Mutating a minibinder against a DUF3368 domain-containing protein

The target is a DUF3368 domain-containing protein from Oxalobacteraceae.

Target sequence: MTSLIITDSRPLIDLAIADELDTLLALAPQMRVLIPDMVRHDLVAHVEIPGAPDVLEWIRANDGGNVSVLCTEEFEEFIVLRHNAAGTAAHGHNEHAAAEILGRELARGADAVILLLDDASAGHAPFLKNLPENVLLMSTCSYLDKLKSRRMRATVSALLQRFMTRGRPRIR

Starting minibinder: PPGESPDDHRARIVIPTMFLENILKQRFGLTDAEIDAVVDRFIEAAENGGEDPHEVKARLIAELE

The two are predicted to dock like this:
Amino acid sequence: MTSLIITDSRPLIDLAIADELDTLLALAPQMRVLIPDMVRHDLVAHVEIPGAPDVLEWIRANDGGNVSVLCTEEFEEFIVLRHNAAGTAAHGHNEHAAAEILGRELARGADAVILLLDDASAGHAPFLKNLPENVLLMSTCSYLDKLKSRRMRATVSALLQRFMTRGRPRIR
Amino acid sequence: PPGESPDDHRARIVIPTMFLENILKQRFGLTDAEIDAVVDRFIEAAENGGEDPHEVKARLIAELE
Repeated sequence: MTSLIITDSRPLIDLAIADELDTLLALAPQMRVLIPDMVRHDLVAHVEIPGAPDVLEWIRANDGGNVSVLCTEEFEEFIVLRHNAAGTAAHGHNEHAAAEILGRELARGADAVILLLDDASAGHAPFLKNLPENVLLMSTCSYLDKLKSRRMRATVSALLQRFMTRGRPRIR
Repeated sequence: PPGESPDDHRARIVIPTMFLENILKQRFGLTDAEIDAVVDRFIEAAENGGEDPHEVKARLIAELE
């Protein structure tokens, strides 16, 4: 059984500002976090935005475990076009990279996918109107509201506590 | 699953719960109270009844169709 979160840059920044990035790991290892390389590139390109450095540090700390940065053809094409053409806009590329990973993981038999996009990004991605039942499109606010709902709050808090204690005692 | 930690078991219930709530609202147009009732049945069967969460979810959706 494969359960995944596929992320975009703005939700990650919003979670960092709210000090809620680790909520993405609350359901690990059952739920793994996939970050398109295009999204990581966007974070690097906008490192001056509050929260973006915290996201990049969080990615480095968790990469190779429950967080993976995945290569996309969308990013490879973006880099080539940016080198060869002035004025190449980044608009829509994050959503297309996320869609590429979603299609790939569904073809591989993913059982459940949370697609974490803000409302503005969702409006630029027409593929989101025909998502299968095993794909759940969520904004950052919807994601946090769900995890902090009356029904889930105690369970999610307990799961988060295990991750905090797992990494806390660092021998130096 | 045999030897599964309680935390891993809870995670296996939380994930299907999110998707069930969405299906009930978007496909069937249930009210929040109706959703709560169906989800309470799901949690009772999966957590306390020991049934496979994916099988319980499929059964509850089928009852509404």

All structures and binding outcomes here are computed predictions, and none has been measured.

1. Up, down or flat: how does Arg10Lys affect binding? Result: Down, by prediction. In the binder's first helix, Arg10 rests against target Thr155. Lysine instead meets target Leu27 and Leu159 and hydrogen-bonds to the backbone of Ala26, while binder Asp8 loses its salt bridge to target Arg162. That loss may outweigh the new contacts. The starting design remains the parent, the best design so far, on which each variant is built.

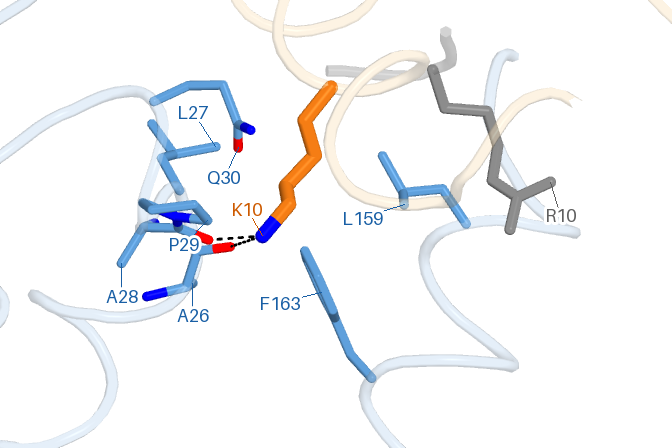
Arg10Lys near target Ala26, Leu27 and Leu159, with the old binder overlaid on the new pose, the old side chain gray, the new one orange and target residues blue. Only one of the repeated predictions is pictured each time, with dashes for its possible hydrogen bonds; the description keeps to bonds found in a majority of the models.

2. Does the Thr17Gln variant outperform the parent? Result: Yes, it is predicted to bind better. Both side chains touch target Met152 from the first helix, and the longer glutamine may fit there better or favor the helix more than threonine does. Target Arg151 also gains contact with binder Glu21 while losing Asp40 and Ile43. Thr17Gln is carried forward.

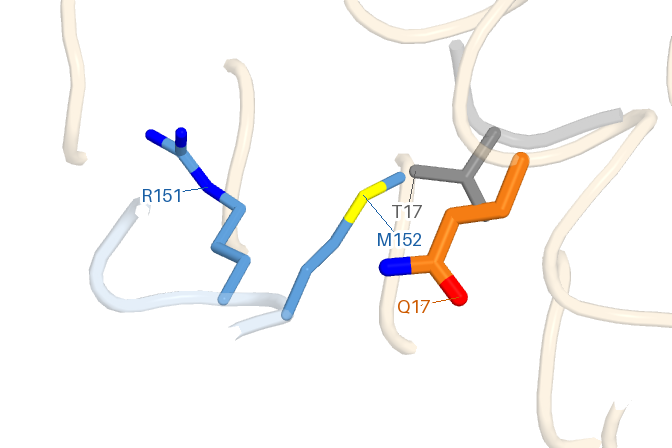
Thr17Gln with target Arg151 and Met152.

3. Does binding get better or worse with Asn22Leu? Result: Worse, according to the prediction. Binder Asn22, in the first helix, lies against target Leu136, and leucine extends that contact to Met138 and Lys146. However, binder Phe19 loses target Asn134 and Val135, and binder Glu65 comes near the like-charged target Glu133. These changes may cost more than the added packing returns.

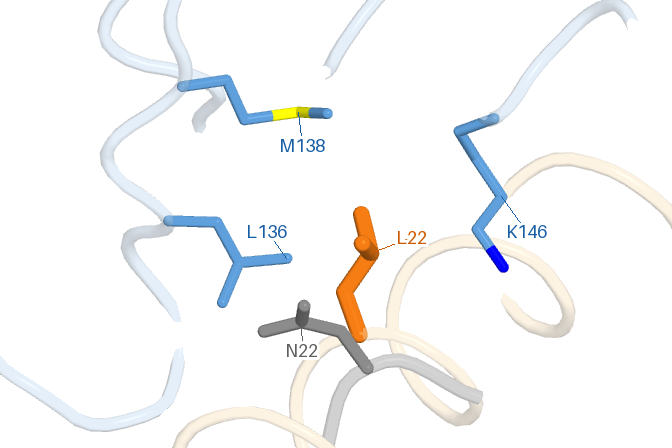
Asn22Leu with target Leu136, Met138 and Lys146.

4. If we introduce Phe19Leu + Asp32Trp, does binding go down? Result: Yes, predicted binding drops. The ring of binder Phe19 spreads from the first helix over target Ala112, Val113, Ile114, Asn134, Val135 and Leu136, a largely hydrophobic strand surface. Leucine keeps only Ala112 and Asn134. In the second helix, tryptophan gives up Asp32's salt bridge to target Arg151 and finds no lasting partner. The binder also shifts position, and either mutation could be responsible.

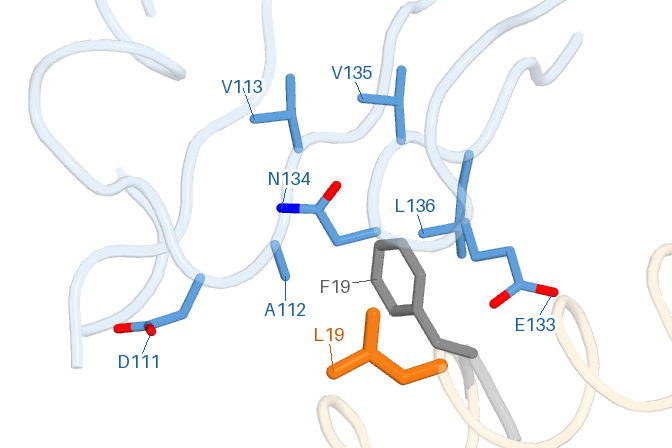
Phe19Leu with target Ala112, Val113, Asn134, Val135 and Leu136.

5. What does Gln17Lys do to the interaction? Result: It loosens the modelled interaction. Lysine fails to keep glutamine's contact with target Met152. Binder Met18 also loses Met152, and binder Glu21 loses target Arg151. The cost may come from this thinner local packing rather than from the charge itself.

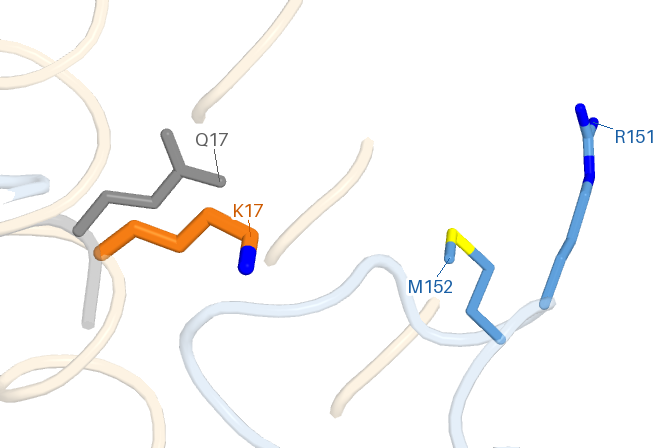
Gln17Lys with target Arg151 and Met152.

6. Is binding up, down or flat with Ile15Ala + Phe19Trp? Result: Predicted binding is sharply down. Binder Ile15, in the first helix, nestles against target Ser3, Leu27, Gln30 and Met31, a surface that alanine hardly reaches. Tryptophan keeps Phe19's partners and adds hydrogen bonds to the backbone of target Glu133 and Asn134. Lost isoleucine packing is a plausible cause, but neither mutation is tested alone.

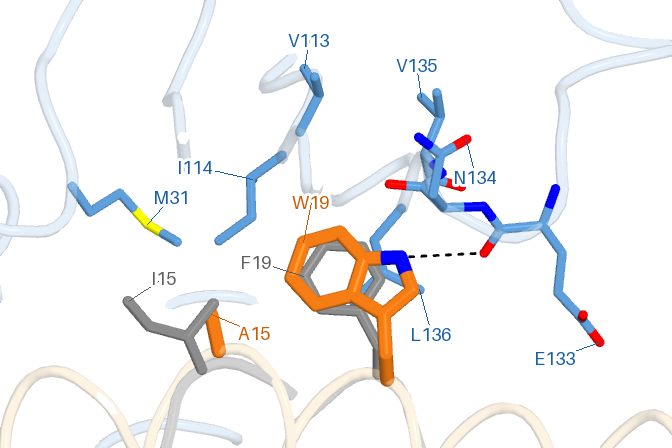
Ile15Ala + Phe19Trp with target Met31, Ile114, Glu133, Asn134 and Leu136.

7. Is it fair to say that Asp36Ala outperforms the parent? Result: No, it is predicted to underperform. From the binder's second helix, Asp36 forms salt bridges with target Arg150 and Arg151. Alanine, short and uncharged, makes no lasting contact, and binder Asp8 also loses its hydrogen bond to target Gln30. An acid appears to suit this basic patch.

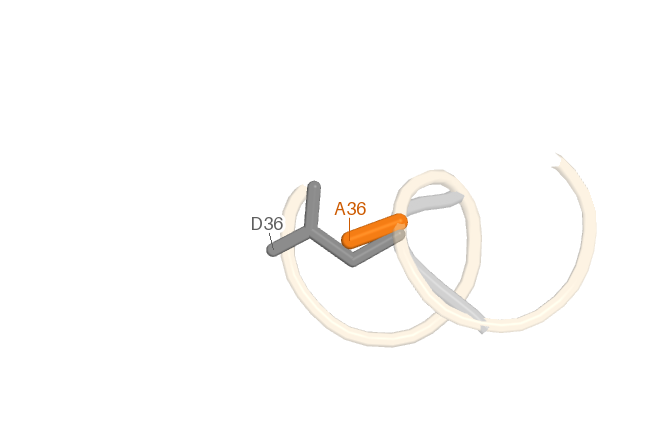
Asp36Ala with the old binder overlaid on the new pose and no target residue close enough to draw.

8. With Asn22Trp, does binding to the target improve or worsen? Result: It worsens, in the model. Tryptophan keeps asparagine's contact with target Leu136 and adds Met138, while binder Glu65 again approaches target Glu133. As with leucine, a more hydrophobic side chain brings no benefit, possibly because of the accompanying charge repulsion.

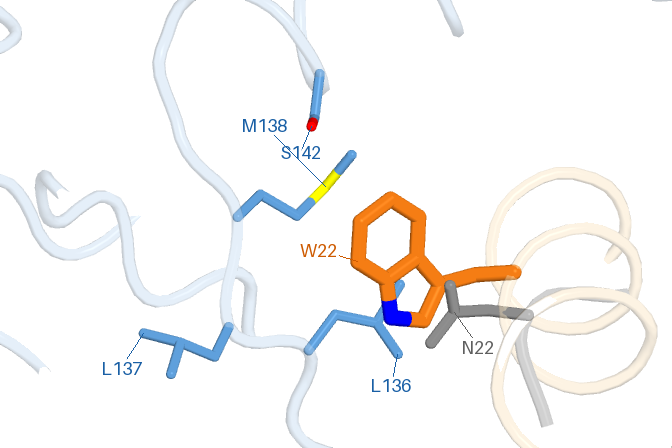
Asn22Trp with target Leu136, Leu137, Met138 and Ser142.

9. Does binding fall if we introduce Glu21Gln? Result: Yes, computed binding drops steeply. Binder Glu21, in the first helix, forms a salt bridge with target Lys146 and touches Arg151. Glutamine still reaches Lys146, but loses both the salt bridge and the Arg151 contact. Because the two side chains are nearly the same size, the negative charge is probably what matters.

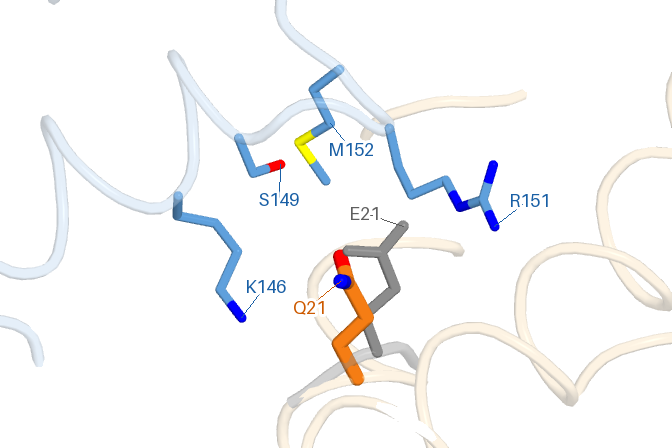
Glu21Gln with target Lys146, Ser149, Arg151 and Met152.

10. What happens to the interaction with His54Asp? Result: It is predicted to tighten. In the binder's third helix, both histidine and aspartate touch target Met1, and elsewhere binder Glu21 loses contact with target Arg151. The contacts do not explain the gain. His54Asp joins Thr17Gln in the parent.

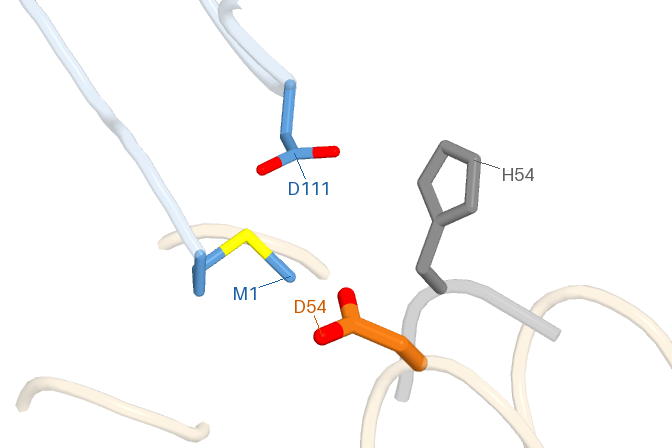
His54Asp with target Met1 and Asp111.

11. Up, down or flat: where does Val14Met + Glu21Phe take binding? Result: Far down, by prediction. Binder Val14, in the first helix, sits against target Leu27, Met152 and Thr155, and methionine adds Leu147 and Val156. Phenylalanine only grazes target Lys146, where Glu21 makes a salt bridge. Losing that bridge fits the Glu21Gln outcome, though methionine's own effect cannot be separated.

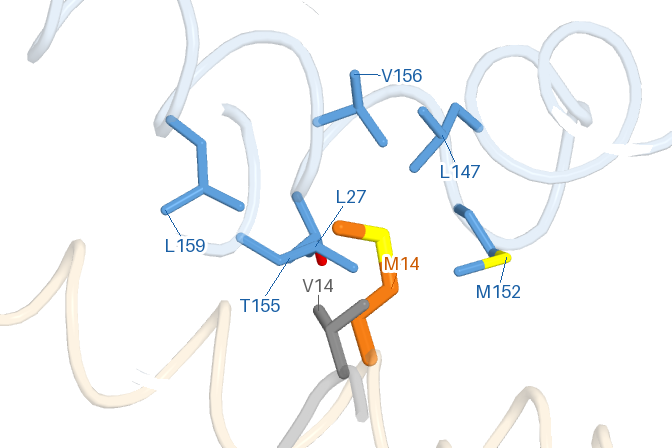
Val14Met with target Leu27, Leu147, Met152, Thr155 and Val156.

12. Does Pro16Thr + Ile43Leu outperform the parent? Result: Yes, it comes out ahead in predicted binding. Neither proline nor threonine at binder position 16 keeps hold of the target. In the second helix, Leu43 just brushes target Arg151, where the parent's Ile43 has no lasting contact. Replacing proline may steady the first helix, but the contacts offer little explanation and neither mutation can take sole credit. Both are carried forward.

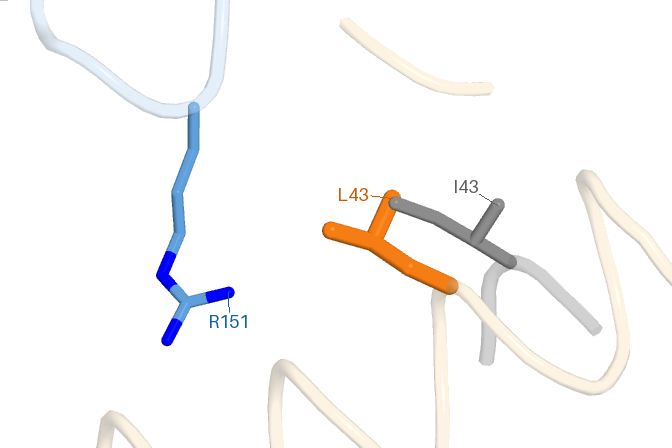
Ile43Leu with target Arg151.

13. Is binding better or worse with Met18Phe? Result: It is expected to be worse. Binder Met18, in the first helix, touches target Ile114, Lys146 and Met152. Phenylalanine keeps these and adds Leu136, Met138, Tyr143 and Leu147, so lost contacts are not the reason. Flexible methionine may simply fit this space more comfortably than a rigid ring.

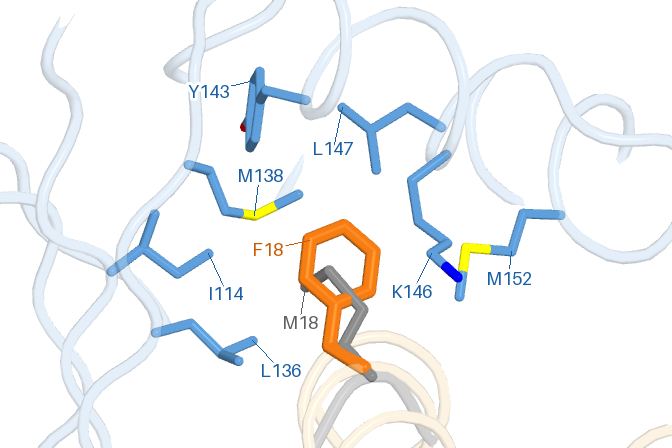
Met18Phe with target Ile114, Leu136, Met138, Tyr143, Lys146, Leu147 and Met152.

14. If we make Ile23Leu, does binding go down? Result: No, predicted binding holds about steady. Both side chains lean on target Glu133 from the first helix, and their similar size and chemistry seem to make them interchangeable here. The parent keeps Ile23.

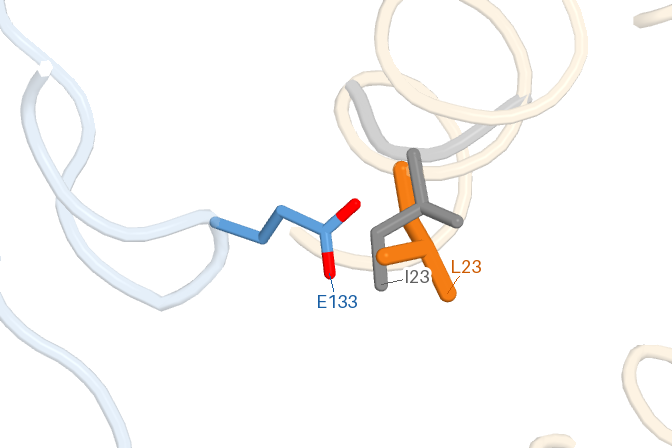
Ile23Leu with target Glu133.

15. What does Met18Phe + Phe19Ala do to the interaction? Result: It loosens the computed interaction. Binder Phe18 makes the same broad contacts as it does alone, while Ala19 loses Phe19's whole footprint on the target strands. A ring at 18 does not appear to stand in for one at 19, although Met18Phe is already unfavorable, so alanine's share of the loss is unclear.

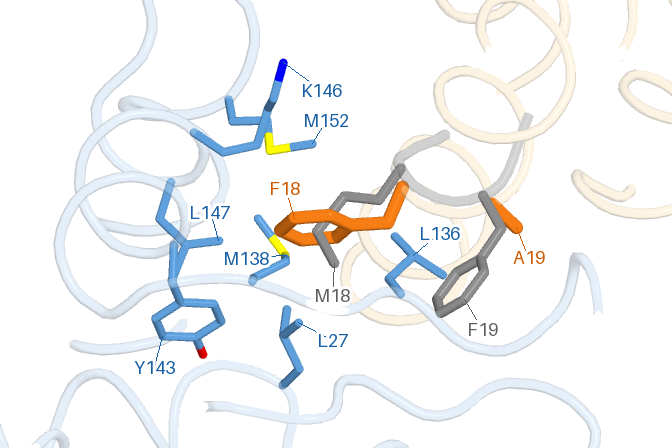
Met18Phe + Phe19Ala with target Leu136, Met138, Tyr143, Lys146 and Met152.

16. Is binding up, down or flat with Gln17Lys + Asn22His? Result: Roughly flat, by prediction. This time binder Lys17 keeps the contact with target Met152, and His22 touches target Glu133 as well as Leu136. Binder Asp36 trades its salt bridge to target Arg151 for a backbone hydrogen bond and packing. Histidine may offset a cost from lysine, but the parent has changed since Gln17Lys was tried alone, so this is uncertain. Neither mutation is kept.

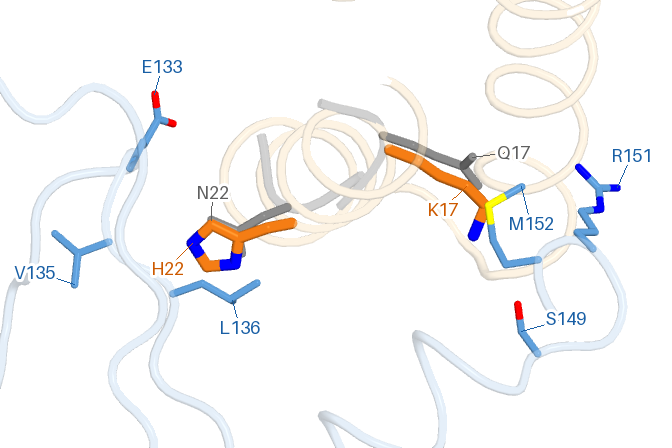
Gln17Lys + Asn22His with target Glu133, Leu136, Arg151 and Met152.

The best design carries Pro16Thr + Thr17Gln + Ile43Leu + His54Asp. It has a confidently modelled interface and is predicted to bind far better than the starting design.

Final sequence: PPGESPDDHRARIVITQMFLENILKQRFGLTDAEIDAVVDRFLEAAENGGEDPDEVKARLIAELE

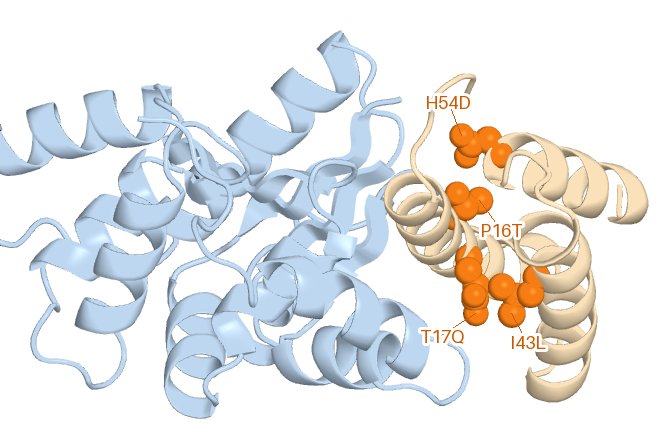
The whole final complex, with the target pale blue, the binder pale orange and the side chains that differ from the start as orange spheres.

The predictions favor a binder whose first helix presents a well-fitted hydrophobic face. Val14 and Ile15 cover the area around target Leu27, flexible Met18 reaches target Ile114 and Met152, and aromatic Phe19 lies across the target strands. Around that face, they favor acids opposite the target's basic residues, above all binder Glu21 against target Lys146, and also binder Asp36 against target Arg151.

Elsewhere on the binder, they favor glutamine at 17, aspartate at 54, and Thr16 together with Leu43, while position 23 accepts isoleucine or leucine. They argue against neutralizing Glu21 or Asp36, swapping Arg10 for lysine, or putting phenylalanine at 18 or a large hydrophobic residue at 22, even where that adds contacts. Shrinking Ile15 or Phe19 also looks best avoided, though that evidence comes only from paired mutations.